Researcher: The target is a bacterial integron gene cassette protein: MLVRRIAVLDSAGIQHTVQEWGDFMRFQFADNTWSEWSRSGGRLLRGREHINPTDSDNVLEVAMTGEKLTVVQATE

The starting nanobody, numbered sequentially along its chain, is: QVQLVESGGGVVQPGRSLRLSCAASGSISSILEMGWYRQAPGKQRELVASIQKILSPTNYADSVKGRFTISRDNSKNTMYLQMNSLKPEDTAVYYCYAAVSYPGPPPDPSGYAYWGQGTQVTVSS

Here is the predicted structure of the unmutated complex.
Amino acid sequence: MLVRRIAVLDSAGIQHTVQEWGDFMRFQFADNTWSEWSRSGGRLLRGREHINPTDSDNVLEVAMTGEKLTVVQATE
Amino acid sequence: QVQLVESGGGVVQPGRSLRLSCAASGSISSILEMGWYRQAPGKQRELVASIQKILSPTNYADSVKGRFTISRDNSKNTMYLQMNSLKPEDTAVYYCYAAVSYPGPPPDPSGYAYWGQGTQVTVSS
């Protein structure tokens, strides 16, 4: 499930979009009602490239190369 | 792996405040979101508040908006829930959680959320 689109800048100042995908879980109870959806986990993608978060709230990293991406804004 | 340790629960009178803490350790740089769920006896677990790592946007259940504030202290790897103007309806076990990113293609998505043991909050006159 797409959570957000995150606008980032690469080291050359070029803007890209990183997609944040989230996994969600719910349980069906014996009376056939459902629990609320709860966030399980997720991943960050730039096209087919996997992106990692870092210790910084506004810096991401391309997993394969270590290239830093600076977060500009995010939309849902 | 991420380990979460909650503290700060207790018994308080209505109108008082409590601050819950959730200290995170382990692979904490992979965390995308942290937050609090609560579960009262006989009720389903419900989201109370969440904070996302990237740009730190917050989300609150309608029943707590204006009374509760979620925050993080990155220097201590600790998330807080400041609970003001407590009501008997806030009585529950409060659980912190962390949702993490996969380091590459995931083998199975079901195992990438981590939960604390829970801390009891009781609001009673």

Modeller: Every structure and outcome here is a computed prediction, with no lab measurement behind it.

Researcher: I'm thinking about valine in place of the binder's Ile54, leucine in place of Pro105 and phenylalanine in place of Pro106. Worth it?

Modeller: Not for binding; no change is expected. In CDR2, valine keeps the backbone hydrogen bond to the target's Arg4 and the packing against Ile6 and Val71, but falls short of Leu44 and Leu60. The new CDR3 residues find no steady partner. The starting design stays.

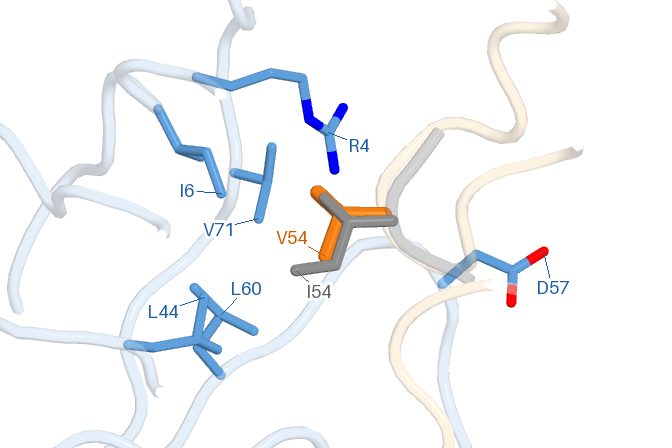
Valine in place of Ile54 near target Ile6, Leu44, Leu60 and Val71, with the old side chain gray, the new orange and the target blue. These views use one predicted model apiece and draw its polar contacts as dashes; the description keeps to bonds found in a majority of the models.

Researcher: If the binder carried arginine in place of Leu55 and threonine in place of Pro57, would binding get stronger?

Modeller: No, it is predicted to weaken, and no reliable pose emerges. Leu55 in CDR2 lies against the target's Val71, Gln73 and Ala74, while Pro57 only grazes Arg4. A charge may suit that largely nonpolar patch poorly, though the mutations aren't separated.

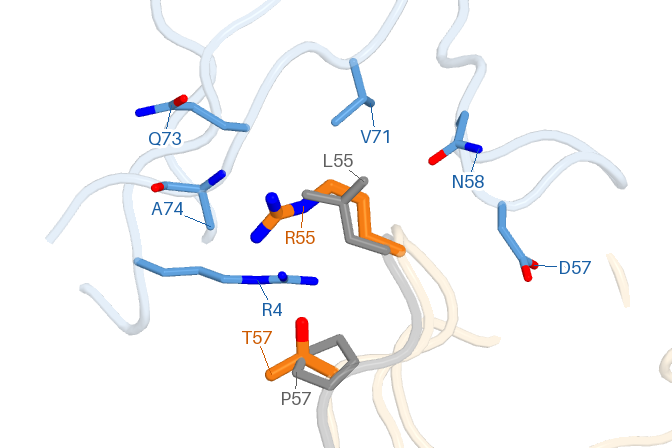
Arginine in place of Leu55 and threonine in place of Pro57, near target Arg4, Val71, Gln73 and Ala74.

Researcher: Is a mutant with leucine in place of Gln52, tryptophan in place of Tyr102 and serine in place of Pro103 an upgrade or a downgrade?

Modeller: A predicted upgrade, and all three carry forward. Leu52 in CDR2 still rests on the target's Arg4, without glutamine's hydrogen bond. Trp102 in CDR3 keeps the bonds to target Asp23 and the Gly42 backbone, and Ser103 has no steady contact. These contacts don't explain the gain.

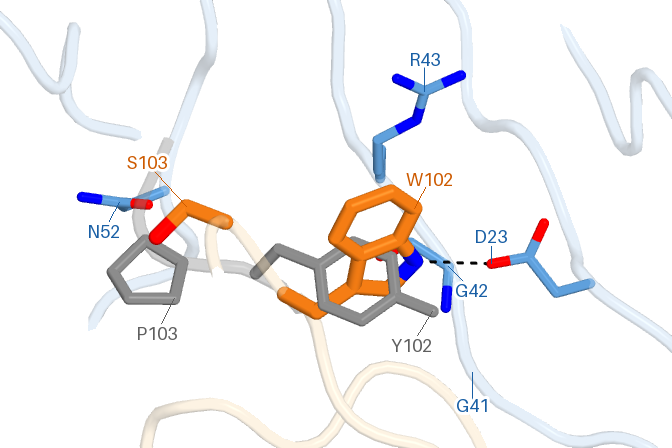
Tryptophan in place of Tyr102 and serine in place of Pro103, near target Asp23, Gly42, Arg43 and Asn52.

Researcher: How does a mutant with glutamine in place of Ile54, serine in place of Leu55 and methionine in place of Ala113 compare with the best design so far?

Modeller: It is predicted to bind far more weakly, with no trustworthy pose. Polar side chains replace the CDR2 pair covering the target's hydrophobic patch around Val71, a plausible cause. Methionine could also crowd target Ser40, where Ala113 sits close.

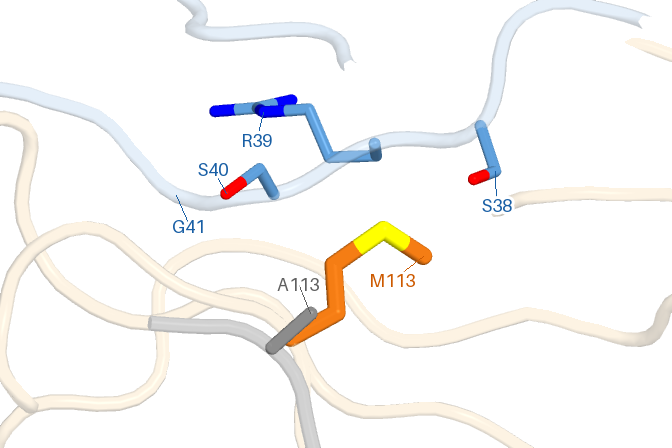
Methionine in place of Ala113 near target Arg39, Ser40 and Gly41, with the mutant laid onto the earlier design's pose.

Researcher: Is it worth putting lysine in place of Leu55, phenylalanine in place of Trp102 and aspartate in place of Tyr112?

Modeller: Probably not; binding is predicted to fall steeply, and the placement is uncertain. Lysine brings charge to the target's Val71 patch, phenylalanine cannot hydrogen-bond to target Asp23, and aspartate alters a residue backbone-bonded to target Ser40. Any could contribute.

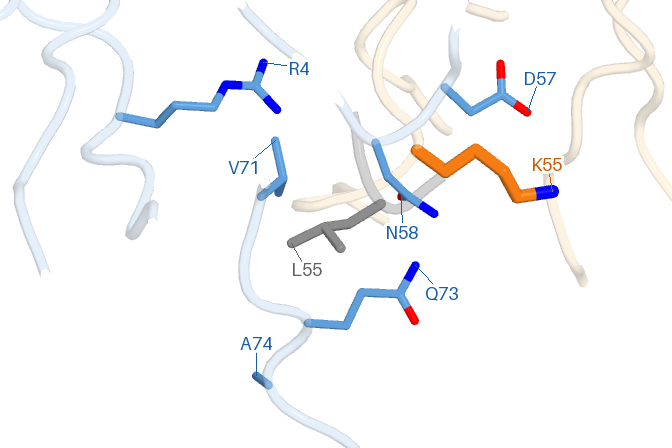
Lysine in place of Leu55, near target Val71, Gln73 and Ala74.

Researcher: Would tyrosine in place of Trp102 and valine in place of Gly104 strengthen binding?

Modeller: Yes, it is predicted to, and both join the best design so far. Tyr102 keeps the bonds to the target's Asp23 and Gly42 and adds packing against Asp23 and Gly41. Val104 has no steady contact but might stiffen CDR3. Neither can take sole credit.

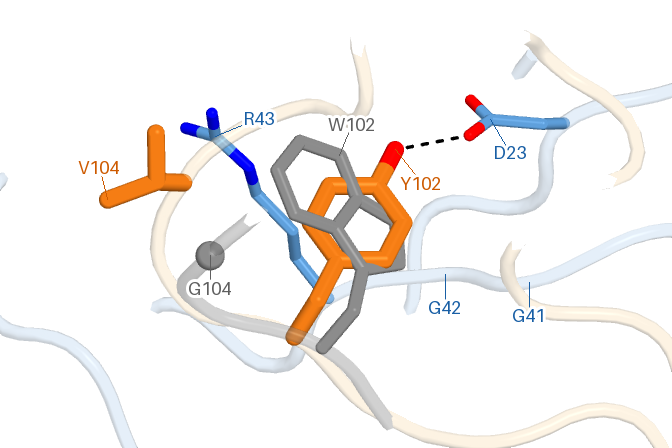
Tyrosine in place of Trp102 and valine in place of Gly104, near target Asp23, Gly41, Gly42 and Arg43.

Researcher: Upgrade or downgrade: serine in place of Ala99 and proline in place of Ser103?

Modeller: A predicted downgrade. Ser99 in CDR3 adds hydrogen bonds to the target's Arg39 and Gly41 backbone. But Pro103 loses serine's contact with target His50, and the binder's Leu55 loses a backbone bond to target Asp57. The new bonds apparently don't compensate.

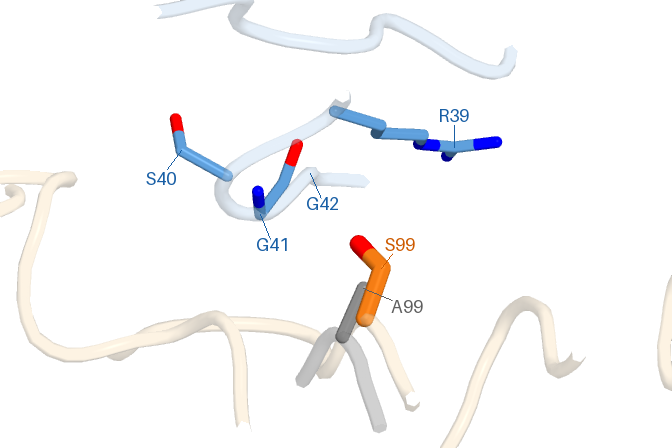
Serine in place of Ala99, near target Arg39 and Gly41.

Researcher: Describe binding with phenylalanine in place of Ser101 and glutamine in place of Val104.

Modeller: It is modelled as weaker than in the best design so far. Ser101 touches the target's Pro53, and phenylalanine also reaches Arg43, Ile51 and Asn52. However, the binder's Leu32 comes off target Leu44 and Pro53, so the ring may displace a neighbour. Gln104 finds no steady partner.

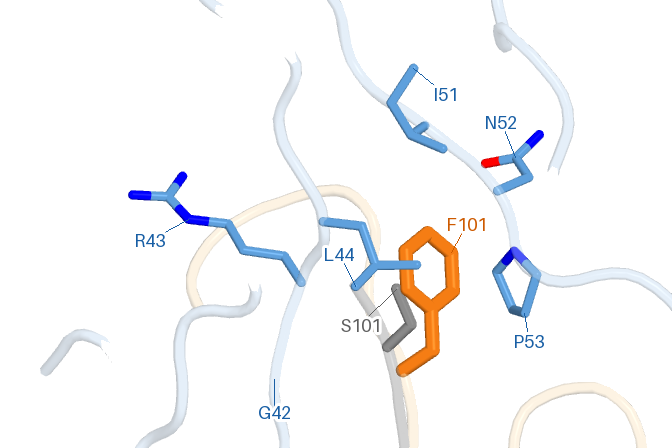
Phenylalanine in place of Ser101, near target Arg43, Ile51, Asn52 and Pro53.

Researcher: I'm considering proline in place of Ile31 and tyrosine in place of Ser56. Worth it?

Modeller: Probably not; a large loss is predicted, with no dependable pose. Ile31 only brushes the target's Pro53, but may help shape CDR1. Ser56 in CDR2 hydrogen-bonds to target Asp57, which a bulky tyrosine might not manage.

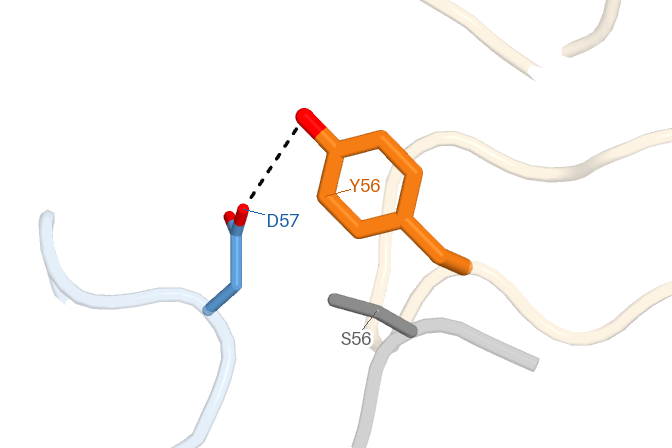
Tyrosine in place of Ser56, near target Asp57.

Researcher: With asparagine in place of Ile31 and leucine in place of Tyr112, would binding get stronger?

Modeller: No, it is expected to weaken sharply, again without a clear pose. Ile31 and Tyr112 hardly touch the target, near Pro53 and Ser40 respectively, so contacts don't explain it. Both mutants that replace Ile31 fare badly, hinting at a structural role.

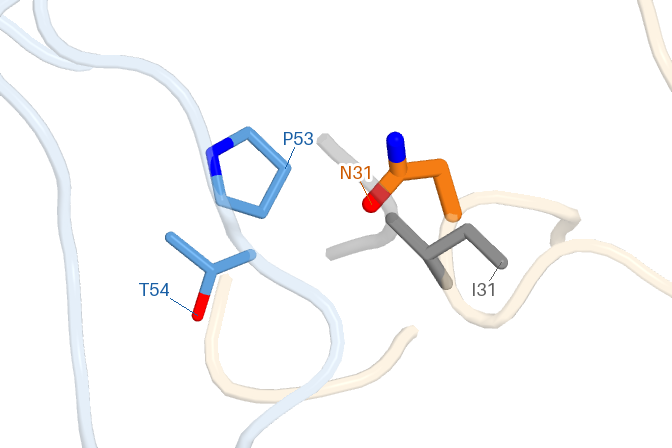
Asparagine in place of Ile31, near target Pro53 and Thr54.

Researcher: Are leucine in place of Glu33, valine in place of Ile54 and tryptophan in place of Tyr102 together an upgrade or a downgrade?

Modeller: A predicted downgrade. Leu33 in CDR1 still touches the target's Arg39 but cannot form glutamate's salt bridge. Val54 loses target Leu44 and Leu60, and the binder's framework residues Arg72 and Asn74 let go of target Asp57. Trp102 retains tyrosine's contacts.

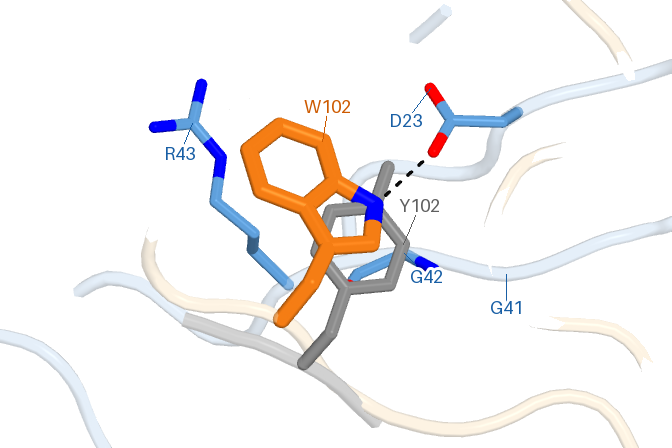
Tryptophan in place of Tyr102, near target Asp23, Gly41, Gly42 and Arg43.

Researcher: How does the binder fare with asparagine in place of Ser29 and glutamate in place of Leu52?

Modeller: It is predicted to bind more weakly. Asn29 in CDR1 settles against the target's Thr54 and Asp55. Glu52 gains salt bridges to target Arg4 and Arg39 but lies near Glu20, where repulsion may offset them. The binder's Glu33 also packs less well on Arg39.

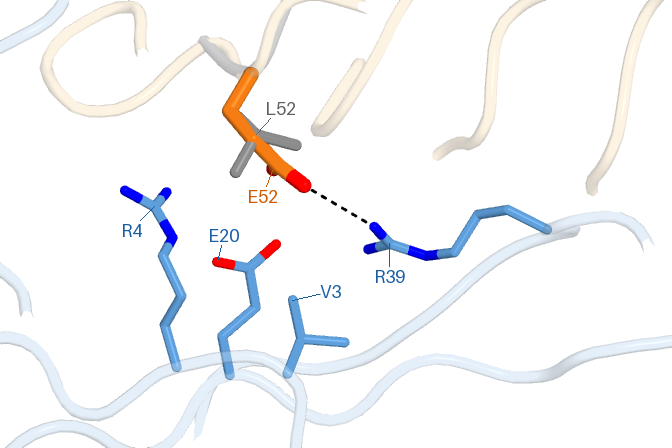
Glutamate in place of Leu52, near target Arg4, Glu20 and Arg39.

Researcher: Would phenylalanine in place of Leu52 and threonine in place of Ser101 be worthwhile?

Modeller: Probably not; binding is predicted to fall. Phe52 extends from the target's Arg4 to Val3 and Glu20, and Thr101 adds a bond to the target's Gly42 backbone. The binder's Leu55 loses its backbone bond to target Asp57, but the contacts give no clear explanation.

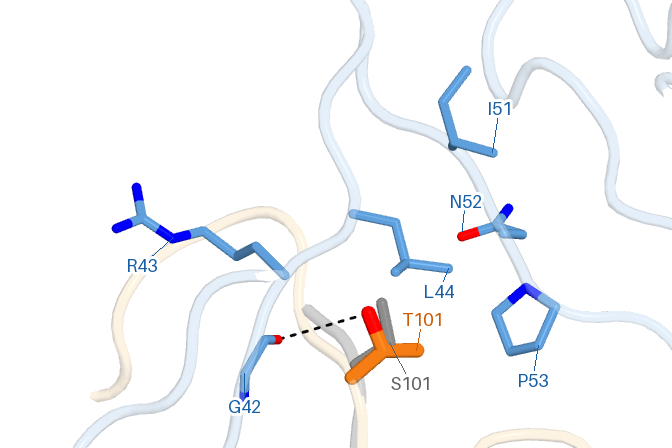
Threonine in place of Ser101, near target Gly42 and Pro53.

Researcher: If the binder carried tyrosine in place of Ser30 and isoleucine in place of Tyr112, would it bind more strongly?

Modeller: Yes, in the prediction, and both carry forward. Tyr30 in CDR1 packs against the target's Pro53, which serine only skims, and aromatic rings often pair well with proline. Ile112 stays marginal beside target Ser40 and Gly41. The binder's Ser29 also gains a bond to target Asp55, and Val104 reaches target His50. Neither mutation is isolated.

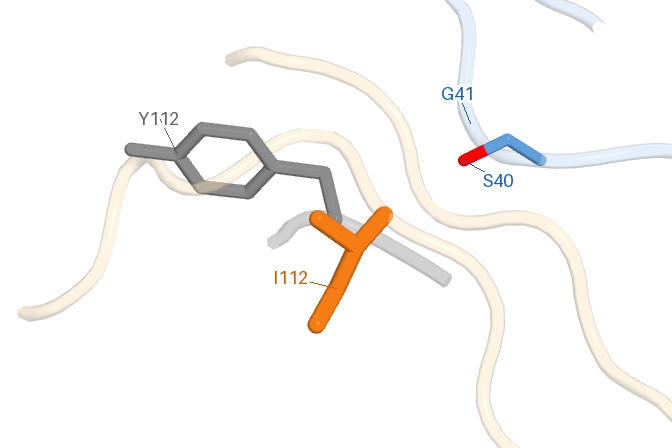
Isoleucine in place of Tyr112, near target Ser40 and Gly41.

Researcher: Is the pairing of leucine in place of Glu33 and valine in place of Ile54 an upgrade or a downgrade?

Modeller: A predicted downgrade. The salt bridge to the target's Arg39 goes, as does packing on Leu44 and Leu60. Since Val54 was tolerated in an earlier combination, the salt bridge is the likelier cause.

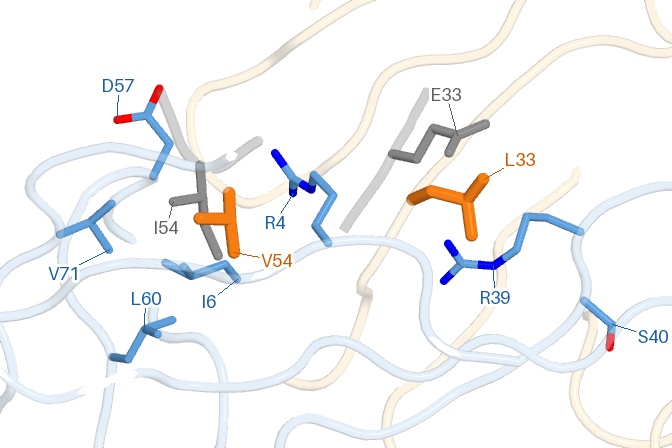
Leucine in place of Glu33 and valine in place of Ile54, near target Ile6, Arg39, Leu60 and Val71.

Researcher: Describe binding with those same two mutations plus tryptophan in place of Tyr102.

Modeller: It is predicted to be far weaker than in the best design so far. Beyond the same losses, Trp102 packs on the target's Arg43 and His50 but lacks tyrosine's backbone bond to Gly42. Tryptophan is the only difference from the previous mutant, so it appears costly in this setting.

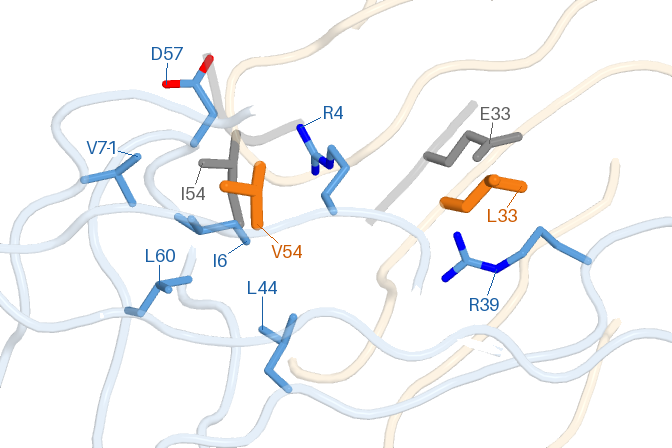
Leucine in place of Glu33 and valine in place of Ile54, near target Arg39, Leu44 and Leu60.

Researcher: What about serine in place of Tyr30 and tryptophan in place of Tyr102? Worth it?

Modeller: Probably not; a large drop is predicted. Ser30 gives up the packing on the target's Pro53. Trp102 keeps the bond to target Gly42 and gains one to Asp23, but leaves His50, while the binder's Val104 loses a backbone bond to target Asn52. Tryptophan may shift CDR3 unfavorably here.

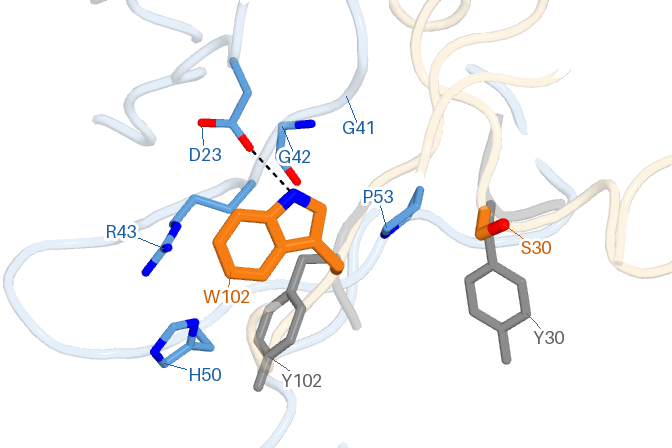
Serine in place of Tyr30 and tryptophan in place of Tyr102, near target Asp23, Gly42, His50 and Pro53.

Researcher: Would serine in place of Tyr30, leucine in place of Glu33 and valine in place of Ile54 strengthen binding?

Modeller: No, it is predicted to weaken. Ser30 scarcely meets the target's Pro53, the Arg39 salt bridge disappears, and Val54 misses target Leu44 and Leu60. The drop resembles that with Leu33 and Val54 alone, so Tyr30's own contribution remains uncertain.

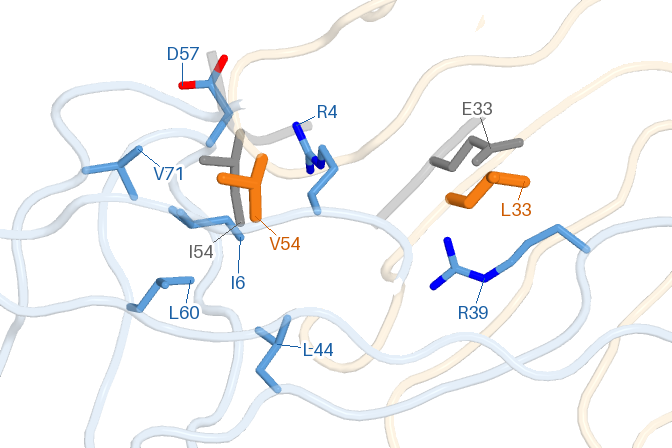
Leucine in place of Glu33 and valine in place of Ile54, near target Arg4, Arg39, Leu44 and Leu60.

Researcher: Which design is best overall?

Modeller: The one carrying Tyr30, Leu52, Ser103, Val104 and Ile112. It is predicted to bind far better than the start, with moderate confidence in the interface: QVQLVESGGGVVQPGRSLRLSCAASGSISYILEMGWYRQAPGKQRELVASILKILSPTNYADSVKGRFTISRDNSKNTMYLQMNSLKPEDTAVYYCYAAVSYSVPPPDPSGIAYWGQGTQVTVSS

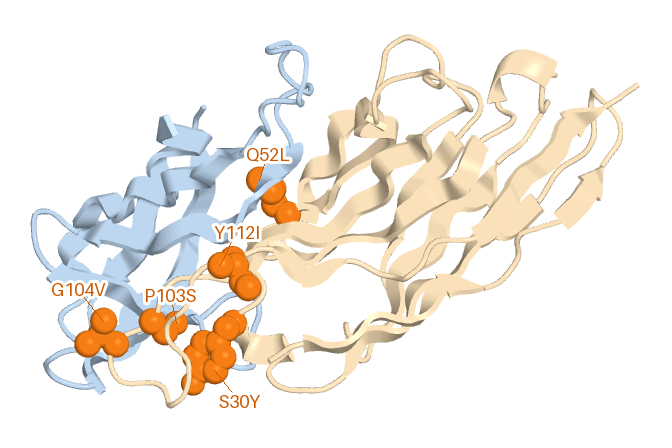
The final complex, with the target pale blue, the binder pale orange and side chains that differ from the start as orange spheres.

Researcher: What does this target want from a binder?

Modeller: The predictions favor hydrophobic residues at binder positions 54 and 55, covering the target's Ile6, Leu44, Leu60, Val71 and Ala74, and Glu33 paired with target Arg39. The CDR3 backbone at 100 and 102 bonds to target Gly42, with tyrosine preferred at 102. The best design also sets Tyr30 and a small Ser101 against target Pro53, Leu52 against Arg4, and the framework's Arg72 and Lys76 against Asp57.

They disfavor charged or polar residues at 55, replacing Ile31, losing the charge at 33, glutamate or phenylalanine at 52, and extra bulk at 101, though these lessons come from combined mutations. Added contacts alone often bring no predicted gain, so check what each mutation costs its neighbours.